User: The target is a DUF6673 domain-containing protein from Ruthenibacterium: MATIKVLDTELELDLLDADELEKVDAALQAVEGDAQQDPALSQADNMRKQVGAVRKAFDTIFGEGTGLRVMGEKNHLGVALTAFAQLTDAVQTQRAEFERSISSIKAKYSPNRAQRRAAAKK

The starting binder is a nanobody: EVQLVESGGGLVQPGGSLRLSCTTSTSDFSDYLMGWYRQAPGKQRELVASITSSGSAYYADSMKGRFTISRDNARNTVFLEMNNLTTEDTAVYYCNAFDIDRLANFELYWGQGTQVTVSS

Predicted complex (target, then binder):
């Protein structure tokens, strides 16, 4: 279980929890559609759409109201993008730690390791 | 594919100043949220400051008043002016680029880092 900091807010994120991993995966995939620019909207409305997509991602992962608590009410794209970059970094960091743990486990069960141990017993 | 090269780190006494620079290889520099992060030994990497293509800056609370981020879009360069440094500022400082046009493609690009050491 790890504490992460997004802007000035501390949040708990633990991607070893399968339910949290599922929420994160769903939220990050949804941002792709939610933040897509719409040529029928003004630039300002597209900014609101992008800020809203980030706010929604935080709500999906951490619970309703989290995006507002982290980012506030302003539709400021710079703040939203900074918050999302920090979230992305935290997710990528925990995934890299998870992947290293899996690689270590796979190395212990690799055929080369098993073959060496079998050869040593003979 | 986006290459980031930091420079300007080094050894400085407490109370001193440093100016970090980060040059990018991309022709699309104006499309990126640029940032400075730092990582001290045994700690998580933390945001120091970020800056939009239009120059709107965000600072982590502990950095406000001491650090200034700026960018020169014509030279594809982002800067961090660090003043009144303390030993707690000792860390590897990383330049970061986040592709705004690819918000759905969540990629952060990192430089190799530049060491800043604040010591008597």
């Amino acid at each position: 279980m790890a504490t992460i900091k997004v802007l000035d807010t501390e949040l708990e994120l633990d991607l070893l929890d399968a339910d949290e991993l599922e929420k994160v995966d769903a939220a990050l995939q949804a941002v792709e559609g939610d933040a897509q620019q719409d040529p029928a909207l003004s630039q300002a409305d597209n900014m609101r759409k992008q800020v809203g997509a980030v706010r929604k991602a935080f709500d999906t992962i951490f619970g309703e109201g989290t995006g507002l608590r982290v980012m506030g009410e302003k539709n400021h794209l710079g703040v939203a993008l900074t918050a999302f970059a920090q979230l992305t970094d935290a997710v990528q960091t925990q995934r890299a730690e998870f992947e290293r743990s899996i690689s270590s486990i796979k190395a212990k069960y690799s055929p080369n390791r098993a073959q060496r141990r079998a050869a040593a017993k003979k | 594919e986006v290459q980031l090269v930091e420079s300007g780190g080094g050894l400085v006494q407490p109370g001193g100043s440093l100016r970090l620079s980060c040059t990018t290889s991309t022709s699309d520099f104006s499309d990126y949220l640029m940032g400075w992060y730092r990582q001290a030994p045994g700690k998580q990497r933390e945001l120091v400051a970020s800056i939009t293509s239009s120059g709107s800056a965000y600072y982590a609370d502990s950095m406000k008043g001491r650090f200034t981020i700026s960018r020169d879009n014509a030279r594809n360069t982002v800067f961090l002016e660090m003043n009144n440094l303390t030993t707690e500022d000792t860390a590897v400082y990383y330049c970061n680029a986040f592709d705004i046009d690819r918000l759905a493609n969540f990629e952060l690009y990192w430089g190799q880092g530049t060491q800043v050491t604040v010591s008597s």

Where do they meet?

Reply: Mainly along the target helix spanning L81 to Q92, with binder CDR3 also reaching target L28 to A35, and CDR2 reaching target L7, D8 and H76. Numbering is sequential along each chain, not an antibody scheme. All structures and binding changes here are computed, not measured.

User: Binder A104 rests on target E32, and binder L108 on target T88 and D89. Does the A104->T, L108->E variant enhance binding?

Reply: No, it reduces predicted binding, so the start remains the incumbent, the best design so far. No reliable pose emerges. Glutamate may repel target D89, but neither swap is isolated.

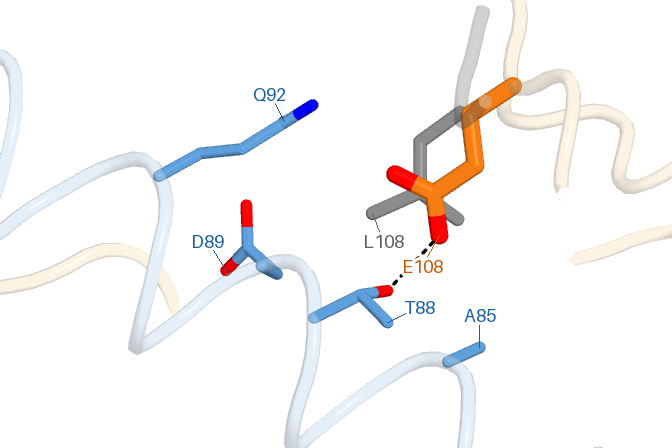
L108->E beside target T88 and D89, with the old side chain gray, the new orange and target residues blue. Dashes in these pictures mark polar contacts in a single prediction; a bond that most other predictions lack is treated as absent in the text.

User: Can L108->H alone, at that same CDR3 position, be regarded as beneficial?

Reply: Yes, it is predicted to be beneficial and becomes the incumbent. Histidine lies against target A85, T88 and D89, hydrogen-bonding to T88 and the backbone of the other two, while binder Y58 gains target T82. Those bonds, impossible for leucine's side chain, probably explain the gain.

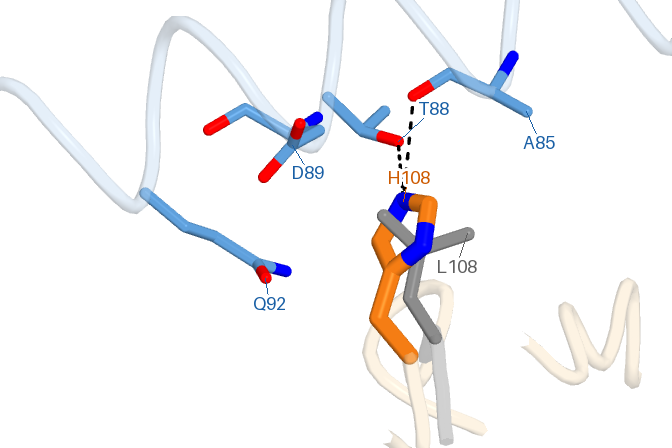
L108->H beside target A85, T88 and D89.

User: Binder F98 sits on target F84 and A85, while binder L103 now grazes target E32. True or false: F98->W with L103->I weakens binding.

Reply: True, modelled binding becomes far weaker. Without a trustworthy pose, contacts cannot say why.

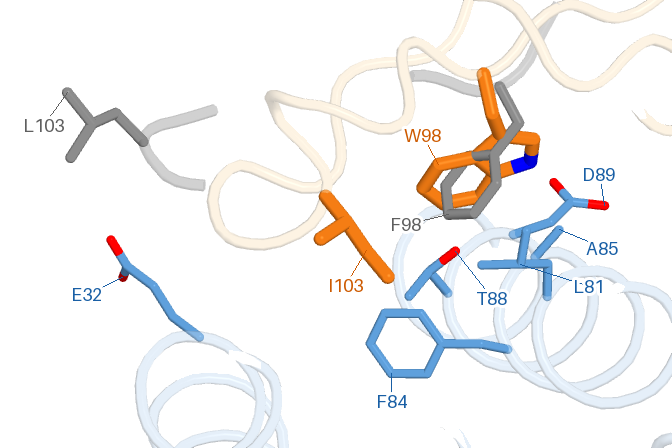
F98->W and L103->I laid onto the earlier pose, near target E32, F84 and A85.

User: Binder S56 hydrogen-bonds to target H76, I100 meets target L81, and D28 has no steady partner. Binder F106 covers target L28, V31 and F84, its backbone bonding to Q92. Do D28->S, S56->D, I100->L and F106->A together enhance binding?

Reply: No, predicted binding is essentially unaltered, and the incumbent stays. Binder D56 and L100 keep the same partners, S28 has none, and A106 only brushes target F84 and Q92. The large ring seems dispensable, unless the other swaps offset its loss.

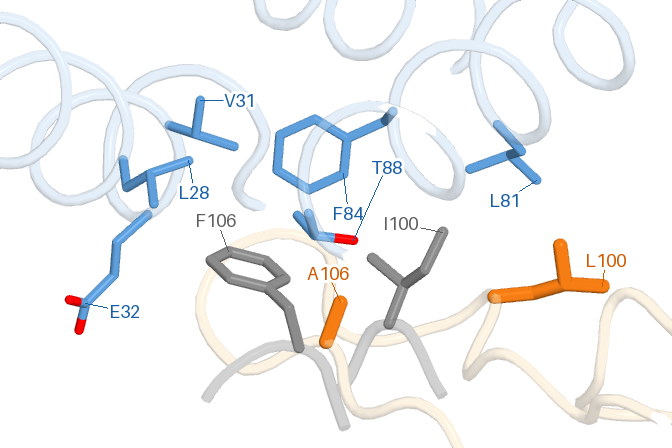
F106->A and I100->L near target L28, V31, L81 and F84.

User: Binder N105 grazes target Q92. Can N105->K, combined with S56->D, I100->L and F106->A, be considered beneficial?

Reply: Yes, the computed effect is beneficial, and all four enter the incumbent. Binder A106 rests on target T88 and keeps the backbone bond, L100 stays on target L81, and D56 skims target H76 and G78. Binder K105 still only grazes Q92. Adding lysine or retaining binder D28 could account for the difference from the previous variant.

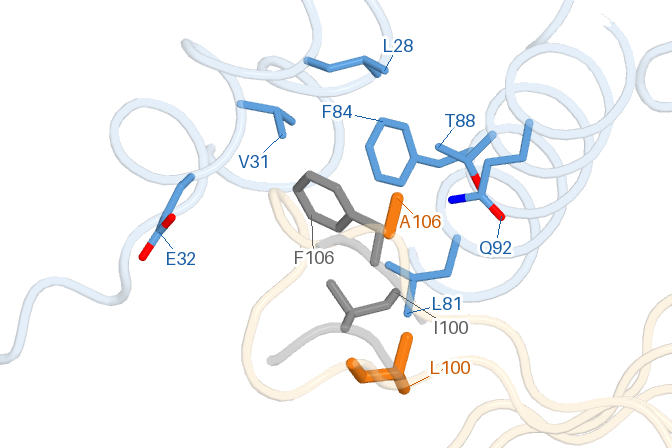
F106->A and I100->L near target L81, T88 and Q92.

User: Binder T52 skims target G78, and binder R102 has no lasting contact. True or false: T52->L with R102->N weakens binding.

Reply: False, predicted binding becomes stronger, and both join the incumbent. Binder L52 lightly touches target G78 and L81, while N102 remains unengaged. Leucine may extend the hydrophobic cover around L81, though such faint contacts explain little.

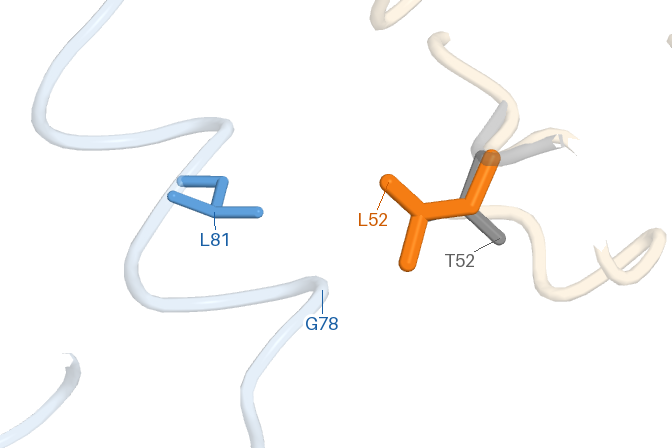
T52->L beside target G78 and L81.

User: Binder L103 now meets target L81 and F84, and A104 target V31 and E32. Binder D56 skims target H76, and H108 bonds to target A85 and T88. Does the D56->H, L103->W, A104->I, H108->N variant enhance binding?

Reply: No, it greatly reduces modelled binding. Binder W103 reaches further, including target Q50 and V54, and I104 keeps its partners, but H56 disengages and N108 makes neither hydrogen bond. Losing those bonds may outweigh the added contact.

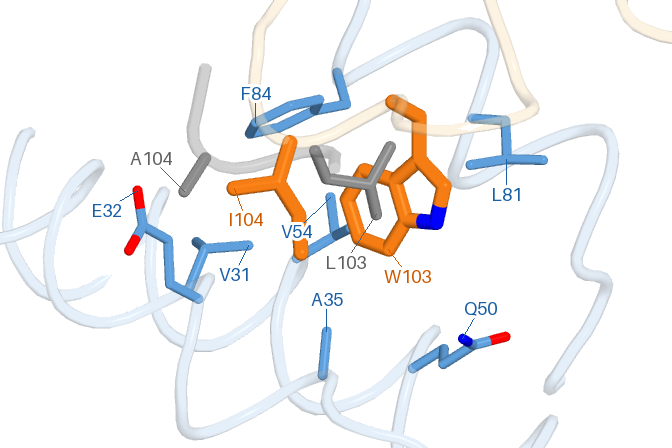
L103->W and A104->I among target V31, E32, Q50, V54 and F84.

User: Can F98->Y, over target F84 and A85, be regarded as beneficial?

Reply: No, it is predicted to be detrimental. Tyrosine keeps target A85 but loses F84, perhaps because its hydroxyl is awkward to bury in this nonpolar patch.

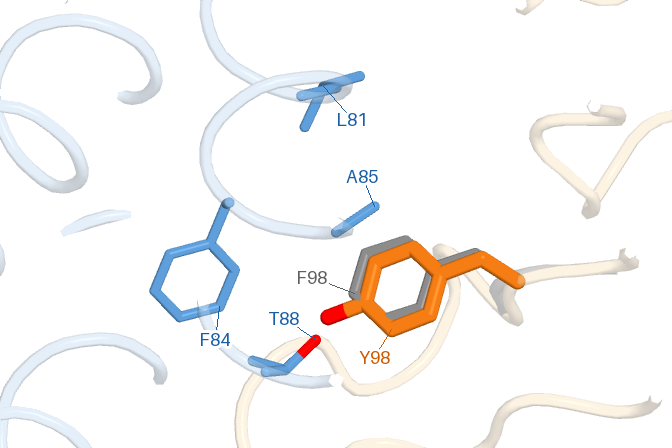
F98->Y beside target F84 and A85.

User: Binder L33 touches target L81, and Y58 target L7 and T82. True or false: L33->I and Y58->W, plus F98->W and A104->P, weaken binding.

Reply: True, computed binding becomes far weaker. Binder I33 and W58 keep their partners, and W98 even adds a hydrogen bond to target T88. However, binder P104 loses target V31, L103 loses target L81, and A106 loses target T88. The bulkier ring or rigid proline may distort CDR3.

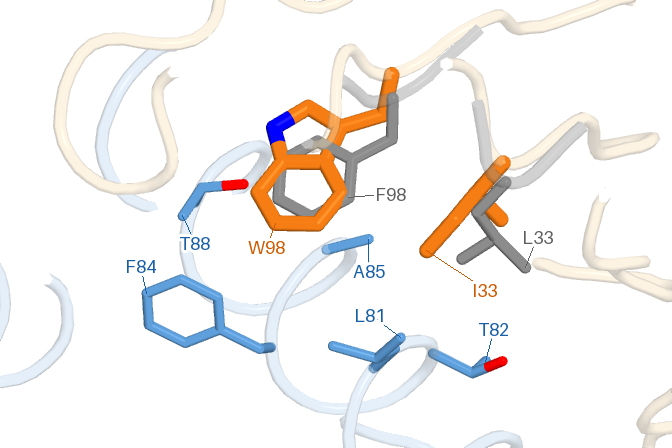
F98->W and L33->I near target L81, F84 and T88.

User: Binder D28, S30 and S53 lack steady contacts, while A104 lies on target V31 and E32. Do D28->N, S30->L, S53->A and A104->G enhance binding?

Reply: No, predicted binding is about the same, so none is kept. The first three positions remain unengaged, and glycine brushes target L28, V31 and E32. Alanine's methyl apparently contributes little.

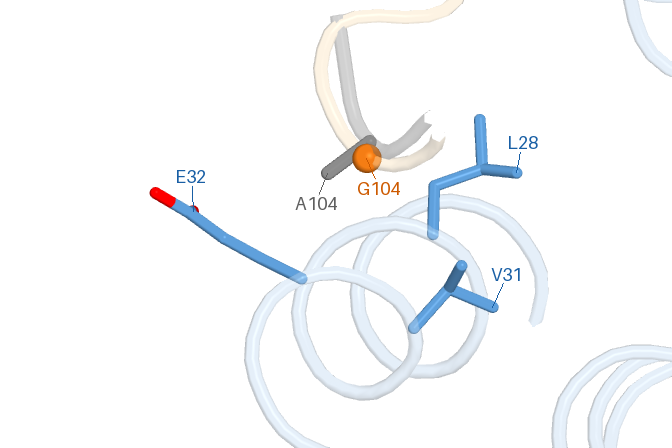
A104->G beside target L28, V31 and E32.

User: Binder H108 hydrogen-bonds to target A85 and T88. Can H108->I be considered beneficial?

Reply: No, it is predicted to be severely detrimental. Isoleucine touches the same residues but forms neither bond, and binder R45 loses its salt bridge to target D89. Filling this space seems insufficient without the polar pairing.

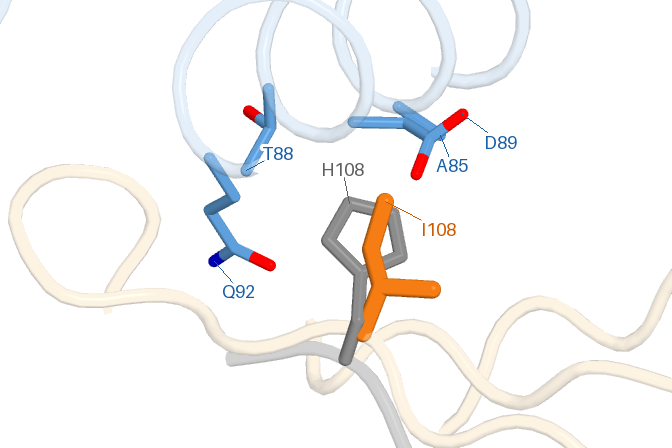
H108->I beside target A85, T88 and D89.

User: True or false: F98->M, replacing the ring on target F84 and A85, weakens binding.

Reply: True, modelled binding becomes weaker. Methionine reaches both residues, so the contacts leave this unexplained; a flexible chain may fit less snugly than a flat ring.

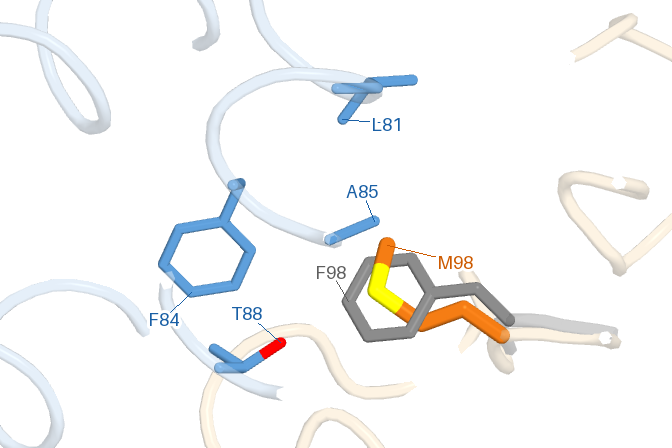
F98->M beside target F84 and A85.

User: Binder Y58 leans on target L7 and T82. Does Y58->H enhance binding?

Reply: No, expected binding hardly changes, and tyrosine stays. Histidine keeps both contacts, suggesting that a smaller ring suffices.

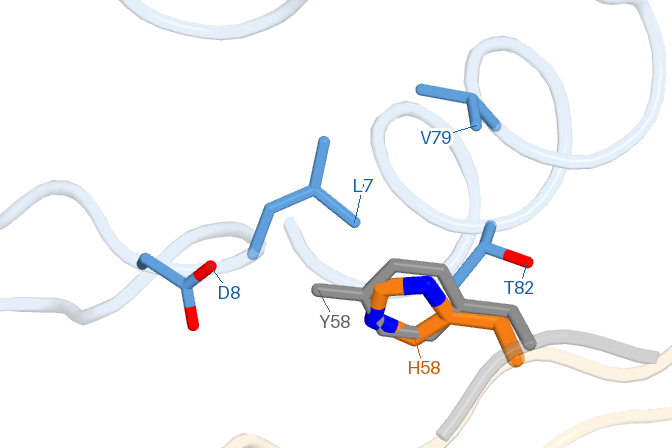
Y58->H beside target L7 and T82.

User: Binder L52 lightly touches target G78 and L81. Can L52->F be regarded as beneficial?

Reply: No, the computed effect is detrimental. Phenylalanine presses more closely on both, but binder L33 loses target L81, so the ring probably crowds out its neighbor.

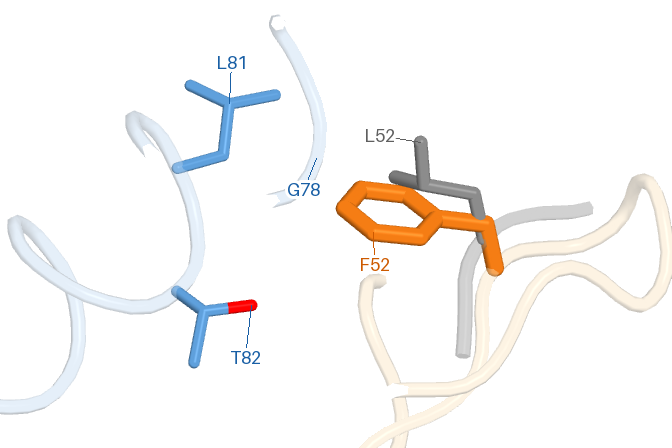
L52->F beside target G78 and L81.

User: Binder D56 skims target H76 and G78. True or false: D56->L weakens binding.

Reply: True, predicted binding weakens, although leucine makes fuller contact with target H76. A small polar side chain may better suit this loop at the interface's edge.

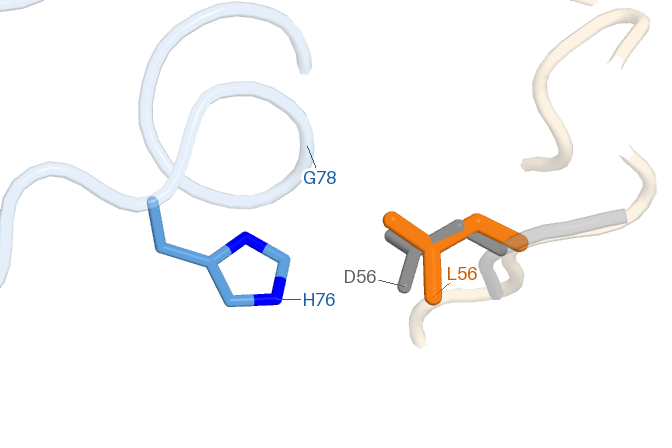
D56->L beside target H76 and G78.

User: Binder Y58 meets target L7 and T82, and F98 target F84 and A85. Does the Y58->K, F98->I variant enhance binding?

Reply: No, it sharply reduces modelled binding. Lysine leaves target L7 to lie along G78, V79 and T82, and isoleucine loses target F84. Removing either ring could be responsible.

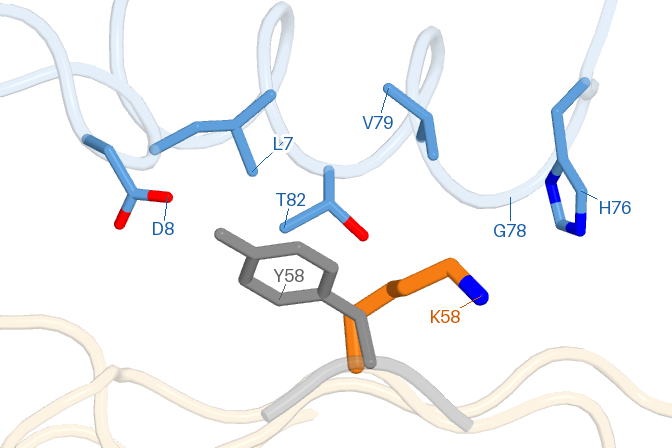
Y58->K among target L7, G78, V79 and T82.

User: Binder L100 rests on target L81. Can L100->F together with F98->N be considered beneficial?

Reply: No, the pair is predicted to be highly detrimental. Binder F100 keeps target L81, but N98 loses target F84. A short amide probably suits that hydrophobic patch poorly, though F100 may share the blame.

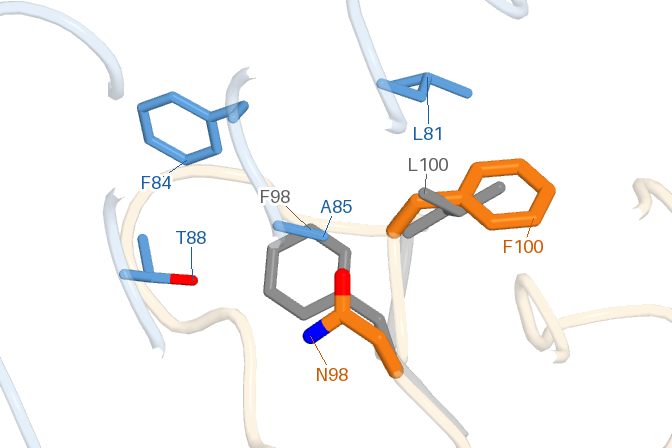
F98->N and L100->F near target L81, F84 and A85.

User: Binder L33 and L103 both touch target L81, and L103 also target F84. True or false: L33->F and L103->S, plus Y58->E and F98->Y, weaken binding.

Reply: True, computed binding becomes far weaker. Binder F33 adds target T82 and A85, and Y98 holds target F84 and A85. But E58 shifts to target G78 and V79, and S103 merely grazes target E32. Lost hydrophobic cover is a plausible cause, though no swap is isolated.

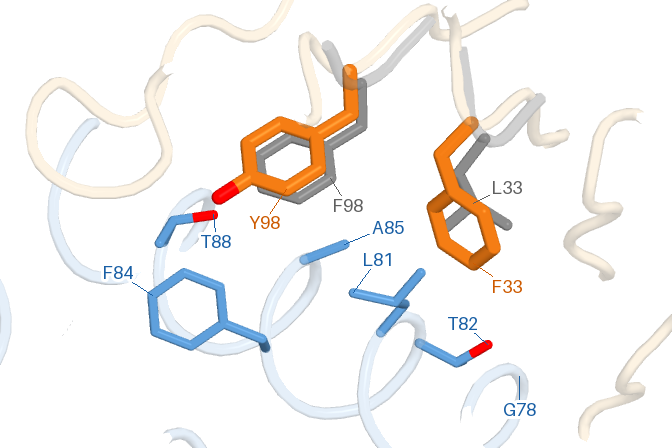
F98->Y and L33->F near target L81, T82, F84 and A85.

User: Which design is best overall?

Reply: The incumbent carrying T52->L, S56->D, I100->L, R102->N, N105->K, F106->A and L108->H, predicted to bind far better than the start: EVQLVESGGGLVQPGGSLRLSCTTSTSDFSDYLMGWYRQAPGKQRELVASILSSGDAYYADSMKGRFTISRDNARNTVFLEMNNLTTEDTAVYYCNAFDLDNLAKAEHYWGQGTQVTVSS

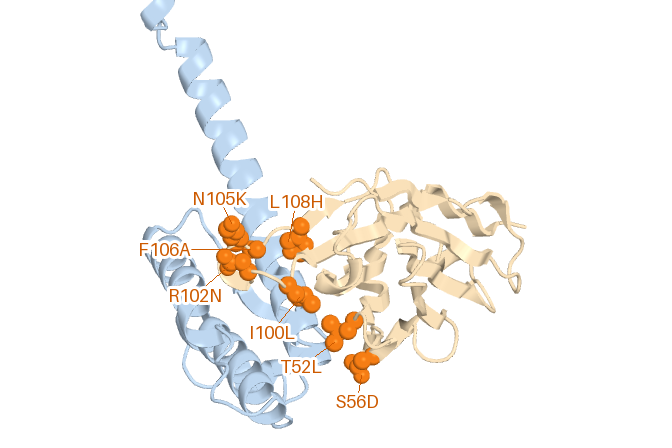
The final complex, with the target pale blue, the binder pale orange and side chains differing from the start as orange spheres.

User: What does this target want from a binder?

Reply: The predictions favor hydrophobic cover over target L81 and F84, with polar pairing further along that helix. The clearest preferences are binder H108, hydrogen-bonding to target A85 and T88, and F98, whose plain ring outperforms tyrosine and methionine. Binder L33, L100 and L103 surround target L81, though none is varied alone. Binder R45 pairs with target D89, S50 with target T82, and the A106 backbone with target Q92, while framework L47 and W110 rest on the helix.

In binder CDR2, the predictions favor leucine over phenylalanine at 52, aspartate over leucine at 56, and either tyrosine or histidine at 58. They argue against replacing F98, giving up H108's hydrogen bonds, or adding bulk that gains contacts at a neighbor's expense.